# A nanobody against a gamma-crystallin A-like protein

The nanobody covers a patch of gamma-crystallin A-like isoform X1, from jawed vertebrates, where tyrosine-rich strands meet several loops and a short helix. Aromatic rings and methionines share this surface with side-chain amides and exposed backbone.

Target sequence, possibly a single domain of the protein: MGKIVFYEDRNFQGRSHECSNDAPNLQSHLGRCNSIQVENGWWMIYEYPNYKGYQYYLNKGDYPDYQRWMGYNDSVRSCRMIQPELQQLCDDNASASAASTGIKDVPVTSTG

Starting binder: EVQLVESGGGLVQAGGSLRLSCVASGITLGSHPTAWYRQPPGNERDWVATIEGEGKFYADSVKGRFTVSRDNAKNTLYLQMNSLEPEDTATYYCWDRENQIWGQGTLVTVSS

Predicted starting complex, target first:
């Protein structure tokens, strides 16, 4: 489960709202978002509800103002928990063989 | 001094491919997240992809078409862009969050 906390004011002040998963509409919880703390997981945050508008990637850490996530204003209205692409991780697992094989990555298991 | 230098941009036909490079000096890539952003003509800078350790993350509009990677020996970040569309036309920047620095950008123009 993920954990992200949105704050209305800079430097983690003001009203806050915590999400542990996707939220298509944050508007009913906060009128503005000027700082964010990501405790767990990787997140995509969006300017508008329903994952619309500019999007920003956030990993674990503190974002004391919206410039820290490269935002242009205090509008954050939806968020989605994301996962890293697994192709490279799949290669790492398969490379339990560790032998520097000339075999290209596992193309037929692209979903995995 | 800390510096990021992008290269590899140019004019390409729709459906084509390009690989962008971002050479870092003064910092070591791989110890913290590094990202690609793009700024289409007349628009704001938009997140494209991030690499964090072995994890790779992509904006919705480029998922499946773009691949971010890093060569630690060359201290270089790459963005492989396939199946390019005219909407991918933009100046592409690499960005290092730890030092909060941008490169100078490299222009990609995709003609129909």
């Amino acid at each position: 489960m993920g954990k992200i906390v949105f704050y209305e004011d800079r430097n983690f002040q003001g009203r806050s709202h915590e999400c542990s998963n996707d939220a298509p509409n944050l508007q009913s919880h906060l009128g503005r978002c000027n700082s964010i703390q990501v405790e767990n997981g990787w997140w995509m945050i969006y300017e508008y509800p329903n994952y619309k508008g500019y999007q920003y990637y956030l990993n674990k850490g503190d974002y004391p103002d919206y410039q820290r996530w490269m935002g242009y204003n205090d509008s954050v209205r939806s968020c989605r928990m994301i996962q890293p692409e697994l192709q490279q991780l799949c290669d790492d697992n398969a490379s339990a063989s560790a032998a520097s094989t000339g075999i290209k990555d596992v193309p037929v298991t692209s979903t995995g | 001094e800390v510096q990021l230098v992008e290269s590899g941009g140019g004019l390409v036909q729709a459906g084509g491919s390009l690989r962008l490079s971002c050479v870092a000096s003064g910092i070591t890539l791989g110890s913290h997240p590094t990202a690609w952003y793009r700024q289409p003509p007349g628009n704001e800078r938009d997140w494209v992809a991030t690499i964090e350790g072995e994890g790779k993350f992509y904006a919705d509009s480029v998922k499946g078409r773009f691949t971010v990677s890093r060569d630690n020996a060359k201290n270089t970040l790459y963005l492989q862009m396939n199946s390019l569309e005219p909407e991918d036309t933009a100046t592409y920047y690499c960005w290092d969050r730890e030092n909060q620095i941008w490169g100078q950008g490299t222009l990609v123009t995709v003609s129909s």

Numbering runs sequentially along each chain and follows no antibody scheme. At the start, the binder's CDR2 loop lies against target Trp42, Tyr57, Asn59 and the stretch from Ile82 to Glu85, while CDR3 and framework residues reach target Met70.

All structures and outcomes here are computed rather than measured, so read every effect on binding as a prediction. Each mutant is made from the running best, initially the starting binder, and compared with it. Edits carry forward only when their mutant takes its place.

## F57Y

F57Y adds a hydroxyl to CDR2 Phe57, whose ring rests against target Trp42, Tyr57, Ile82, Gln83 and Pro84. Calculations indicate that the edit strongly disfavors complex formation. No reliable binding arrangement emerges. The largely nonpolar site may strip water from the hydroxyl without offering a replacement partner.

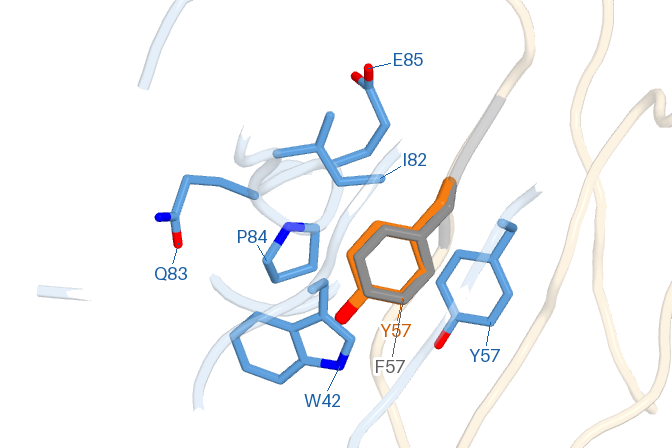
F57Y is overlaid on the earlier pose, with the old side chain gray, the new one orange, and target Trp42, Tyr57, Ile82 and Pro84 blue. Each close-up shows one of several predicted models, with close polar atoms joined by dashes; only those that persist from model to model count as bonds in the text.

## K56F and F57K

These edits swap CDR2 neighbors: Lys56, whose backbone hydrogen-bonds to that of target Glu85, and Phe57, seated by target Ile82 and Pro84. With both in place, the binder is predicted to fall far short of the running best. Its placement becomes uncertain. Putting a charge in the ring's nonpolar site is a plausible cause, though neither edit is tested alone.

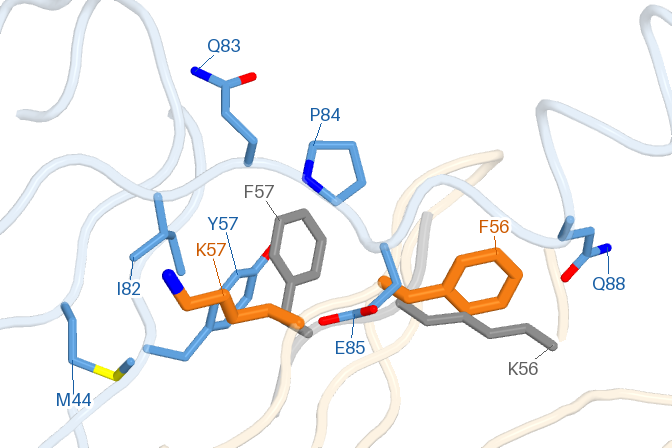
K56F and F57K are overlaid on the earlier pose near target Tyr57, Ile82 and Glu85.

## H32K

H32K changes CDR1 His32, which has no lasting contact with the target. Predicted binding is enhanced, and this mutant becomes the running best. The binder shifts position, but its lysine also lacks a steady partner, so contacts do not explain the gain.

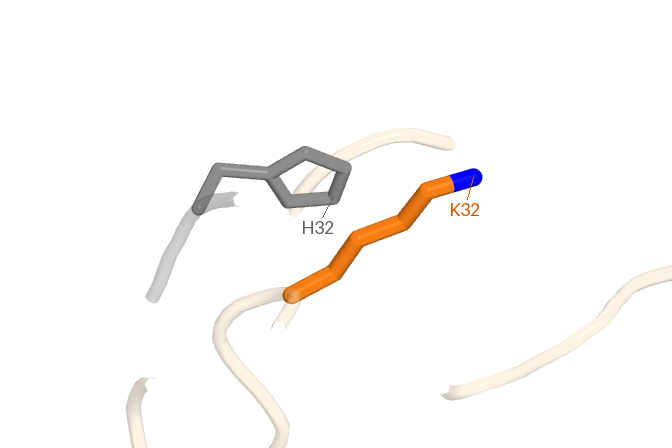
H32K is shown with no target residue close enough to draw.

## F57Y in the Lys32 binder

F57Y again alters the binder ring lying among target Trp42, Tyr57 and Ile82 to Pro84. The modeled interaction suffers greatly. No dependable pose is found, suggesting that the hydroxyl is just as hard to accommodate after H32K.

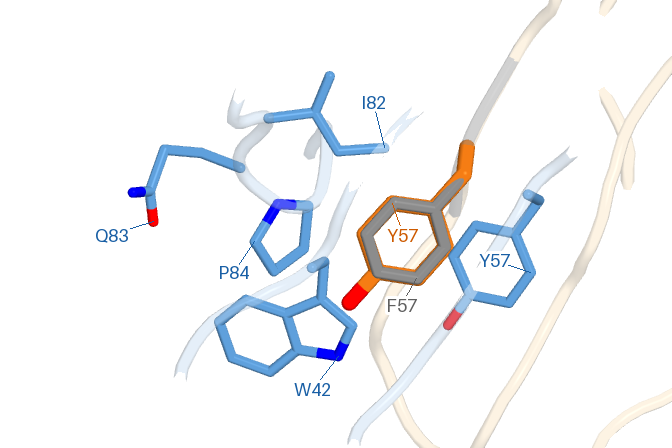
F57Y is overlaid on the earlier pose beside target Trp42, Tyr57 and Ile82.

## E52H

E52H replaces CDR2 Glu52, which hydrogen-bonds to target Tyr57 and Asn59. The computed verdict is sharply reduced binding. The complex is poorly defined, perhaps because an imidazole cannot reproduce the way a carboxylate accepts hydrogen bonds.

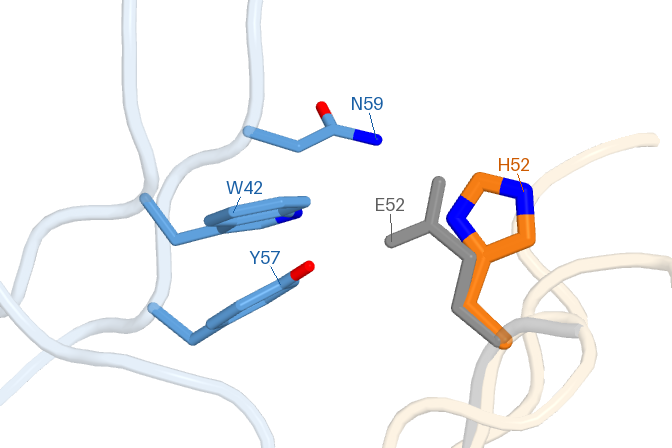
E52H is overlaid on the earlier pose with target Trp42, Tyr57 and Asn59.

## K56T and F57Y

K56T shortens the binder residue paired by its backbone to target Glu85, while F57Y alters the ring beside target Ile82. Calculations indicate that the pair heavily disfavors complex formation. No trustworthy contacts can be assigned. F57Y alone could account for the loss, leaving threonine's effect unknown.

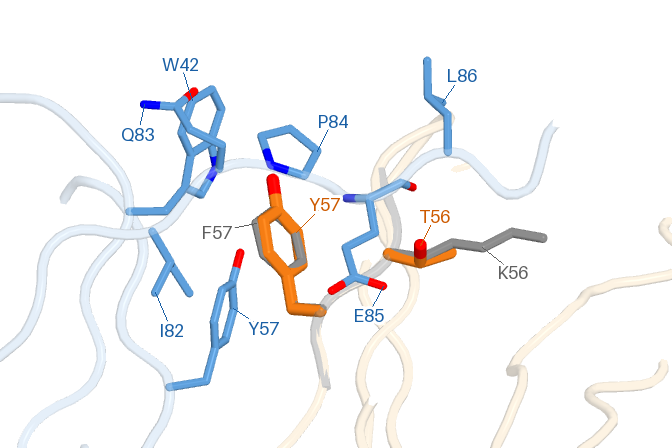
K56T and F57Y are overlaid on the earlier pose near target Trp42, Ile82 and Glu85.

## E54W

E54W replaces CDR2 Glu54, which only grazes target Leu86. With tryptophan in place, the binder is expected to underperform the running best by a wide margin. It finds no clear seat. So slight a contact does not explain this, although added bulk or lost charge might disturb the loop.

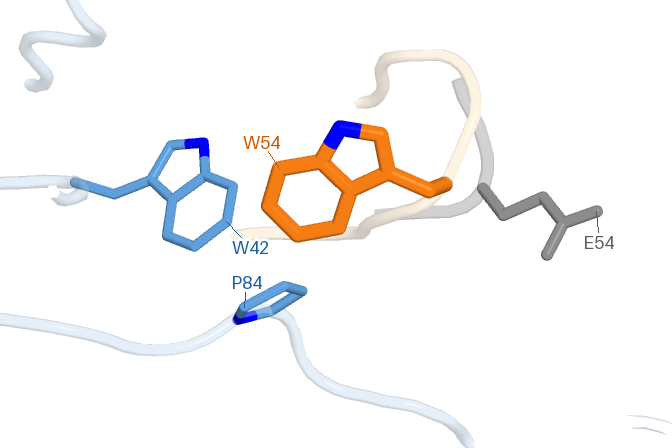
E54W is overlaid on the earlier pose beside target Trp42 and Pro84.

## F57V

F57V shrinks binder Phe57, which spans target Trp42, Tyr57 and Ile82 to Pro84. Predicted binding is diminished. The binder shifts, and valine keeps target Tyr57, Ile82 and Pro84 but loses Trp42 and Gln83. Nonpolar character seems insufficient without the ring's reach.

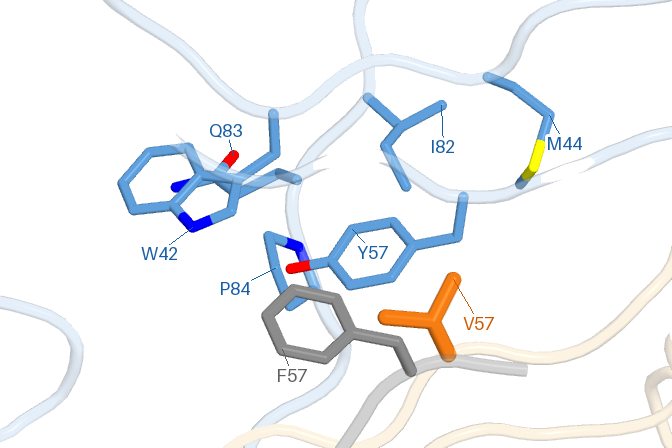
F57V is shown among target Trp42, Tyr57, Ile82, Gln83 and Pro84.

## E54Y and A59I

These edits enlarge CDR2 Glu54, which brushes target Leu86, and CDR2 Ala59, which rests on target Gln55. The computed interaction suffers severely. No convincing pose remains. Tyrosine may repeat tryptophan's difficulty, or isoleucine may crowd target Gln55, but the effects cannot be separated.

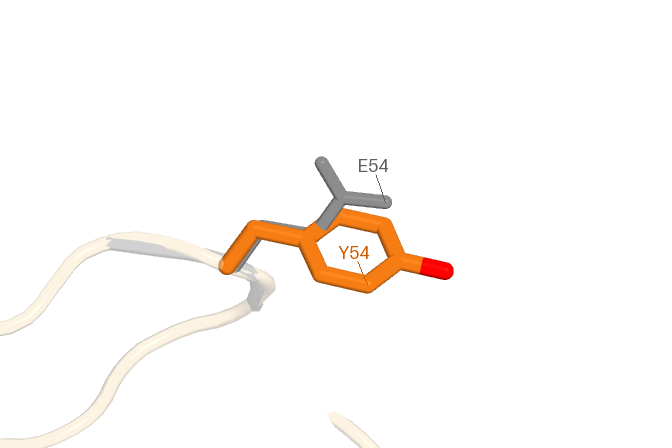
E54Y is overlaid on the earlier pose, with no target residue near enough to draw.

## R97N

R97N shortens CDR3 Arg97, a hydrogen-bond partner of target Asn59. The predicted verdict is much weaker binding. The binder's position becomes unclear. Asparagine can donate hydrogen bonds, but probably lacks the reach or charge needed here.

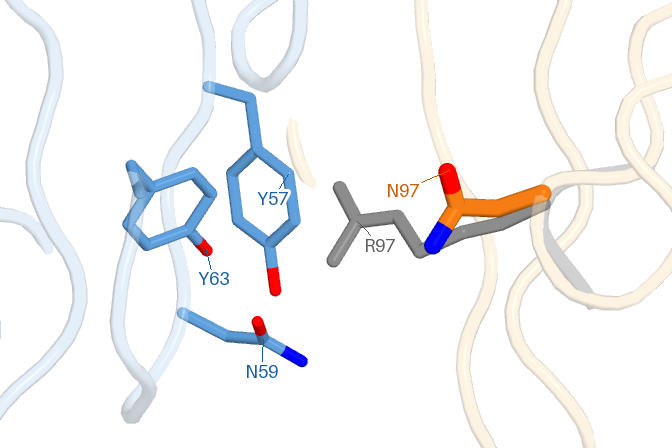
R97N is overlaid on the earlier pose with target Tyr57, Asn59 and Tyr63.

## G55L and K56R

These edits change CDR2 Gly55, which skims target Pro84, and its neighbor Lys56, backbone-bonded to target Glu85. Calculations indicate that together they disfavor complex formation. Yet leucine meets target Trp42 and Pro84, and arginine keeps the backbone bond. Binder Asp46 also gains a hydrogen bond to the target's Gln55 backbone, as does binder Glu52 to target Trp42. These contacts leave the loss unexplained.

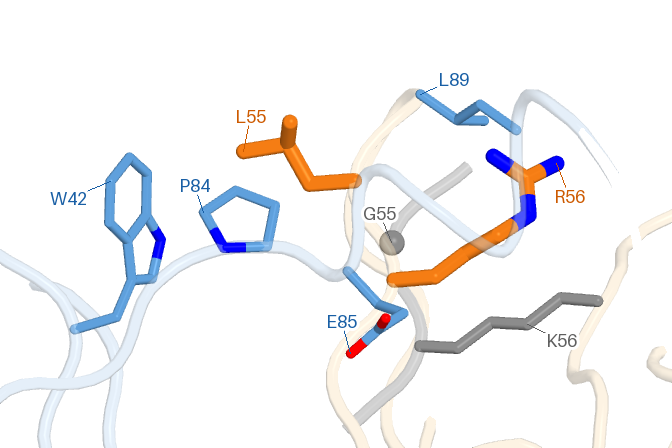
G55L and K56R are shown with target Trp42, Pro84 and Glu85.

## T50V

T50V exchanges a hydroxyl for a methyl on CDR2 Thr50, which leans on target Tyr57. With valine in place, the binder is predicted to outbind the running best, and the edit is kept. Valine touches the same ring, which probably prefers a wholly nonpolar neighbor.

The binder also resettles. Its Pro33 reaches target Tyr57, and framework Tyr37 and Glu44 hydrogen-bond to the target backbone at Gln55 and Gly53, respectively, giving up their contacts with target Met70 and Tyr54.

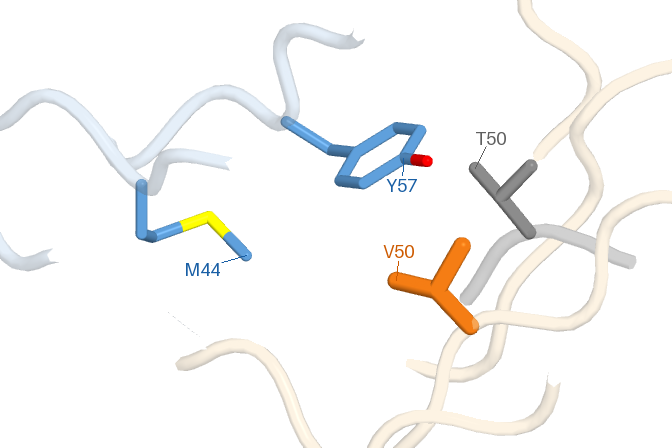
T50V is shown beside target Met44 and Tyr57.

## R97A

R97A truncates binder Arg97, which now hydrogen-bonds to target Asn59, Tyr63 and the Tyr57 backbone. Modeled binding is greatly diminished. No well-defined complex results, presumably because a methyl group can replace none of those bonds.

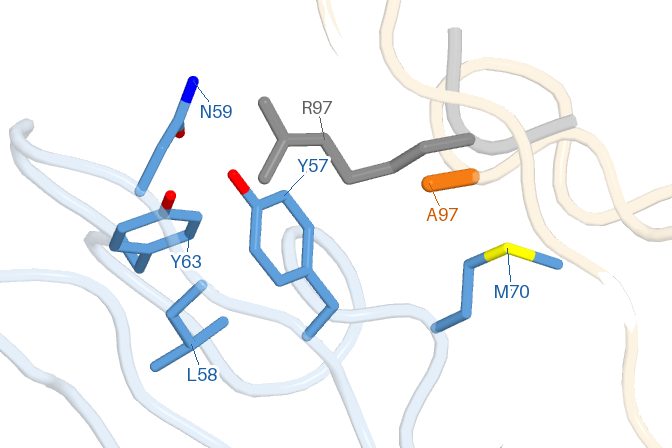
R97A is overlaid on the earlier pose near target Tyr57, Asn59 and Tyr63.

## V50T and R97Q

V50T restores threonine against target Tyr57, and R97Q replaces the arginine linking target Tyr57, Asn59 and Tyr63. The predicted interaction suffers. Glutamine bonds only to target Asn59. Threonine still touches target Tyr57, but the pose shifts, undoing the gains of binder Pro33, Tyr37 and Glu44. Reversing T50V likely contributes, so glutamine's share is uncertain.

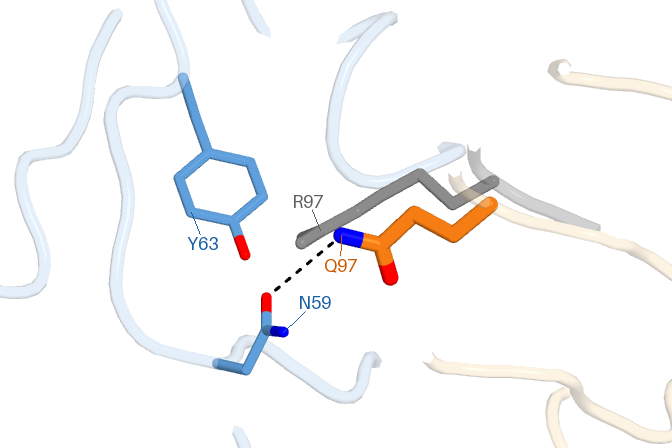
R97Q is shown with target Asn59 and Tyr63, the old binder laid onto the new pose.

## E52D and G55L

E52D shortens the CDR2 carboxylate bonded to target Tyr57 and Asn59, and G55L replaces a glycine now without steady target contact. The computed verdict is improved binding, and both edits carry forward. Aspartate keeps the hydrogen bonds and lies against target Tyr57 instead of Asn59. Leucine covers target Trp42 and Pro84, while binder Trp102 regains target Met70.

Added nonpolar burial beside intact polar bonds may explain the gain. Neither edit earns sole credit, especially as G55L also appears in a mutant predicted to bind less well.

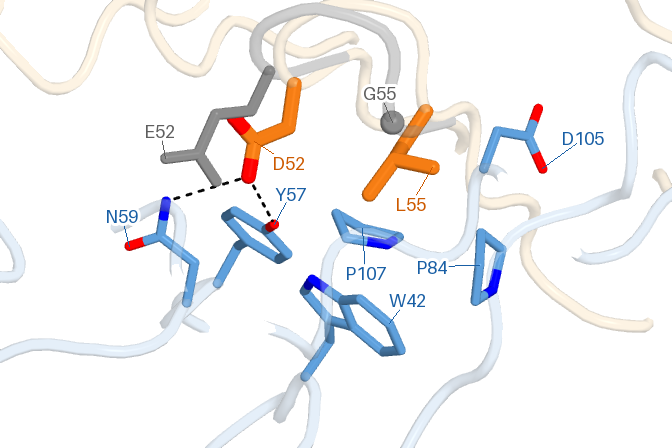
E52D and G55L are shown with target Trp42, Tyr57, Asn59 and Pro84.

## Q100W

Q100W replaces CDR3 Gln100, which hydrogen-bonds to the backbone of target Gln67 and touches target Met70. Calculations indicate that the edit disfavors complex formation. Tryptophan retains the methionine contact but not the bond, and binder Trp47 stops packing against target Gln55. The larger ring apparently does not repay these losses.

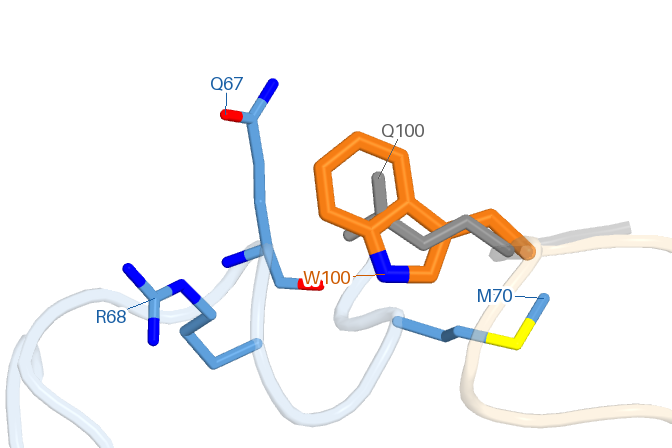
Q100W is shown beside target Gln67, Arg68 and Met70.

## V50S and L55I

V50S replaces the binder valine on target Tyr57, and L55I the leucine on target Trp42 and Pro84. With both in place, the binder is expected to trail the running best badly. Its placement is unreliable. Serine offers less nonpolar surface, and isoleucine's branch near the backbone may strain CDR2. Either or both could be responsible.

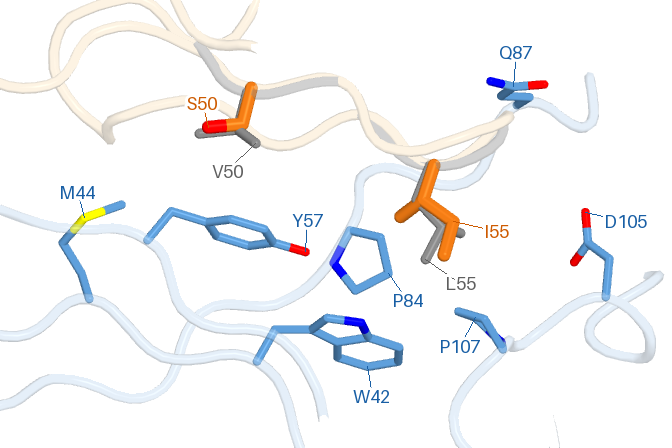
V50S and L55I are overlaid on the earlier pose near target Trp42, Tyr57 and Pro84.

## D52M

D52M removes the binder carboxylate that hydrogen-bonds to target Tyr57 and Asn59. Predicted binding is steeply diminished. No credible pose emerges, plausibly because methionine's sulfur is a poor acceptor for those donors.

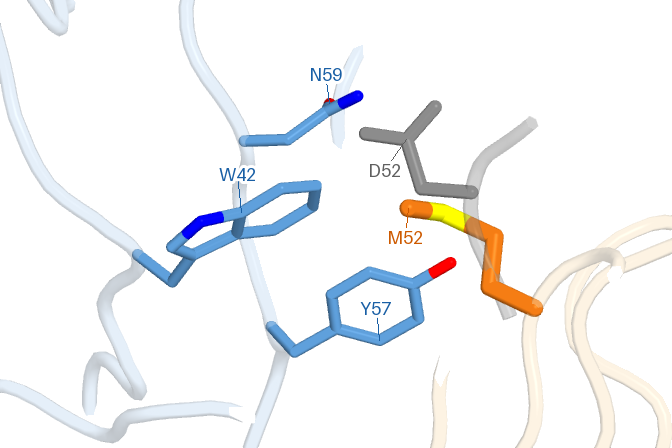
D52M is shown with target Trp42, Tyr57 and Asn59.

## Q100H

Q100H replaces the binder glutamine that engages the target's Gln67 backbone and Met70. The modeled interaction suffers. Histidine preserves the hydrogen bond and lies against target Gln67, Arg68 and Met70, but binder Trp102 loses that methionine. This indirect cost may outweigh the added local contact.

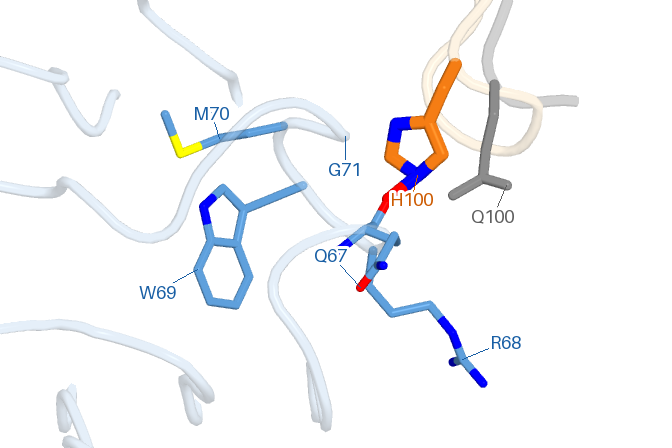
Q100H is shown among target Gln67, Arg68, Trp69 and Met70.

## The resulting design

The overall best carries H32K, T50V, E52D and G55L. It is predicted to bind far better than the starting binder, and its interface is modeled with confidence.

Final binder: EVQLVESGGGLVQAGGSLRLSCVASGITLGSKPTAWYRQPPGNERDWVAVIDGELKFYADSVKGRFTVSRDNAKNTLYLQMNSLEPEDTATYYCWDRENQIWGQGTLVTVSS

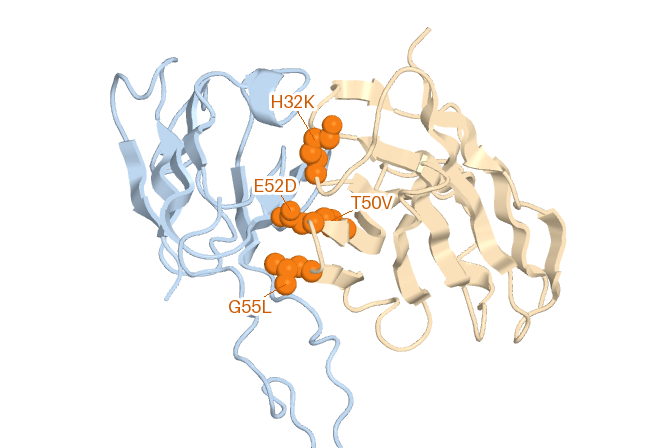
The whole complex shows the target pale blue, the binder pale orange, and side chains that differ from the start as orange spheres.

## What this target wants from a binder

The predictions favor surrounding target Tyr57 with both nonpolar and polar partners. Valine is preferred to threonine at binder position 50, against the ring. Position 52 favors a carboxylate that accepts hydrogen bonds from target Tyr57 and Asn59. Position 97 favors arginine, whose long side chain reaches target Asn59, Tyr63 and the Tyr57 backbone.

Beside target Trp42, Ile82 and Pro84, the models prefer phenylalanine at binder position 57. Binder Leu55 extends that nonpolar cover, though its benefit is seen only alongside Asp52. The backbone at binder position 56 pairs with target Glu85. Binder Trp95, Gln100 and Trp102 gather around target Met70, and framework Tyr37, Asp46 and Trp47 hold target Gln55. Lysine is favored at binder position 32 for no evident structural reason.

On the binder, the predictions argue against adding a hydroxyl to Phe57 or shrinking it, removing the carboxylate at 52, shortening Arg97, and placing aromatic rings at 54 or 100. They favor added contact chiefly where the existing hydrogen bonds and neighboring packing survive, and even then a gain is not assured.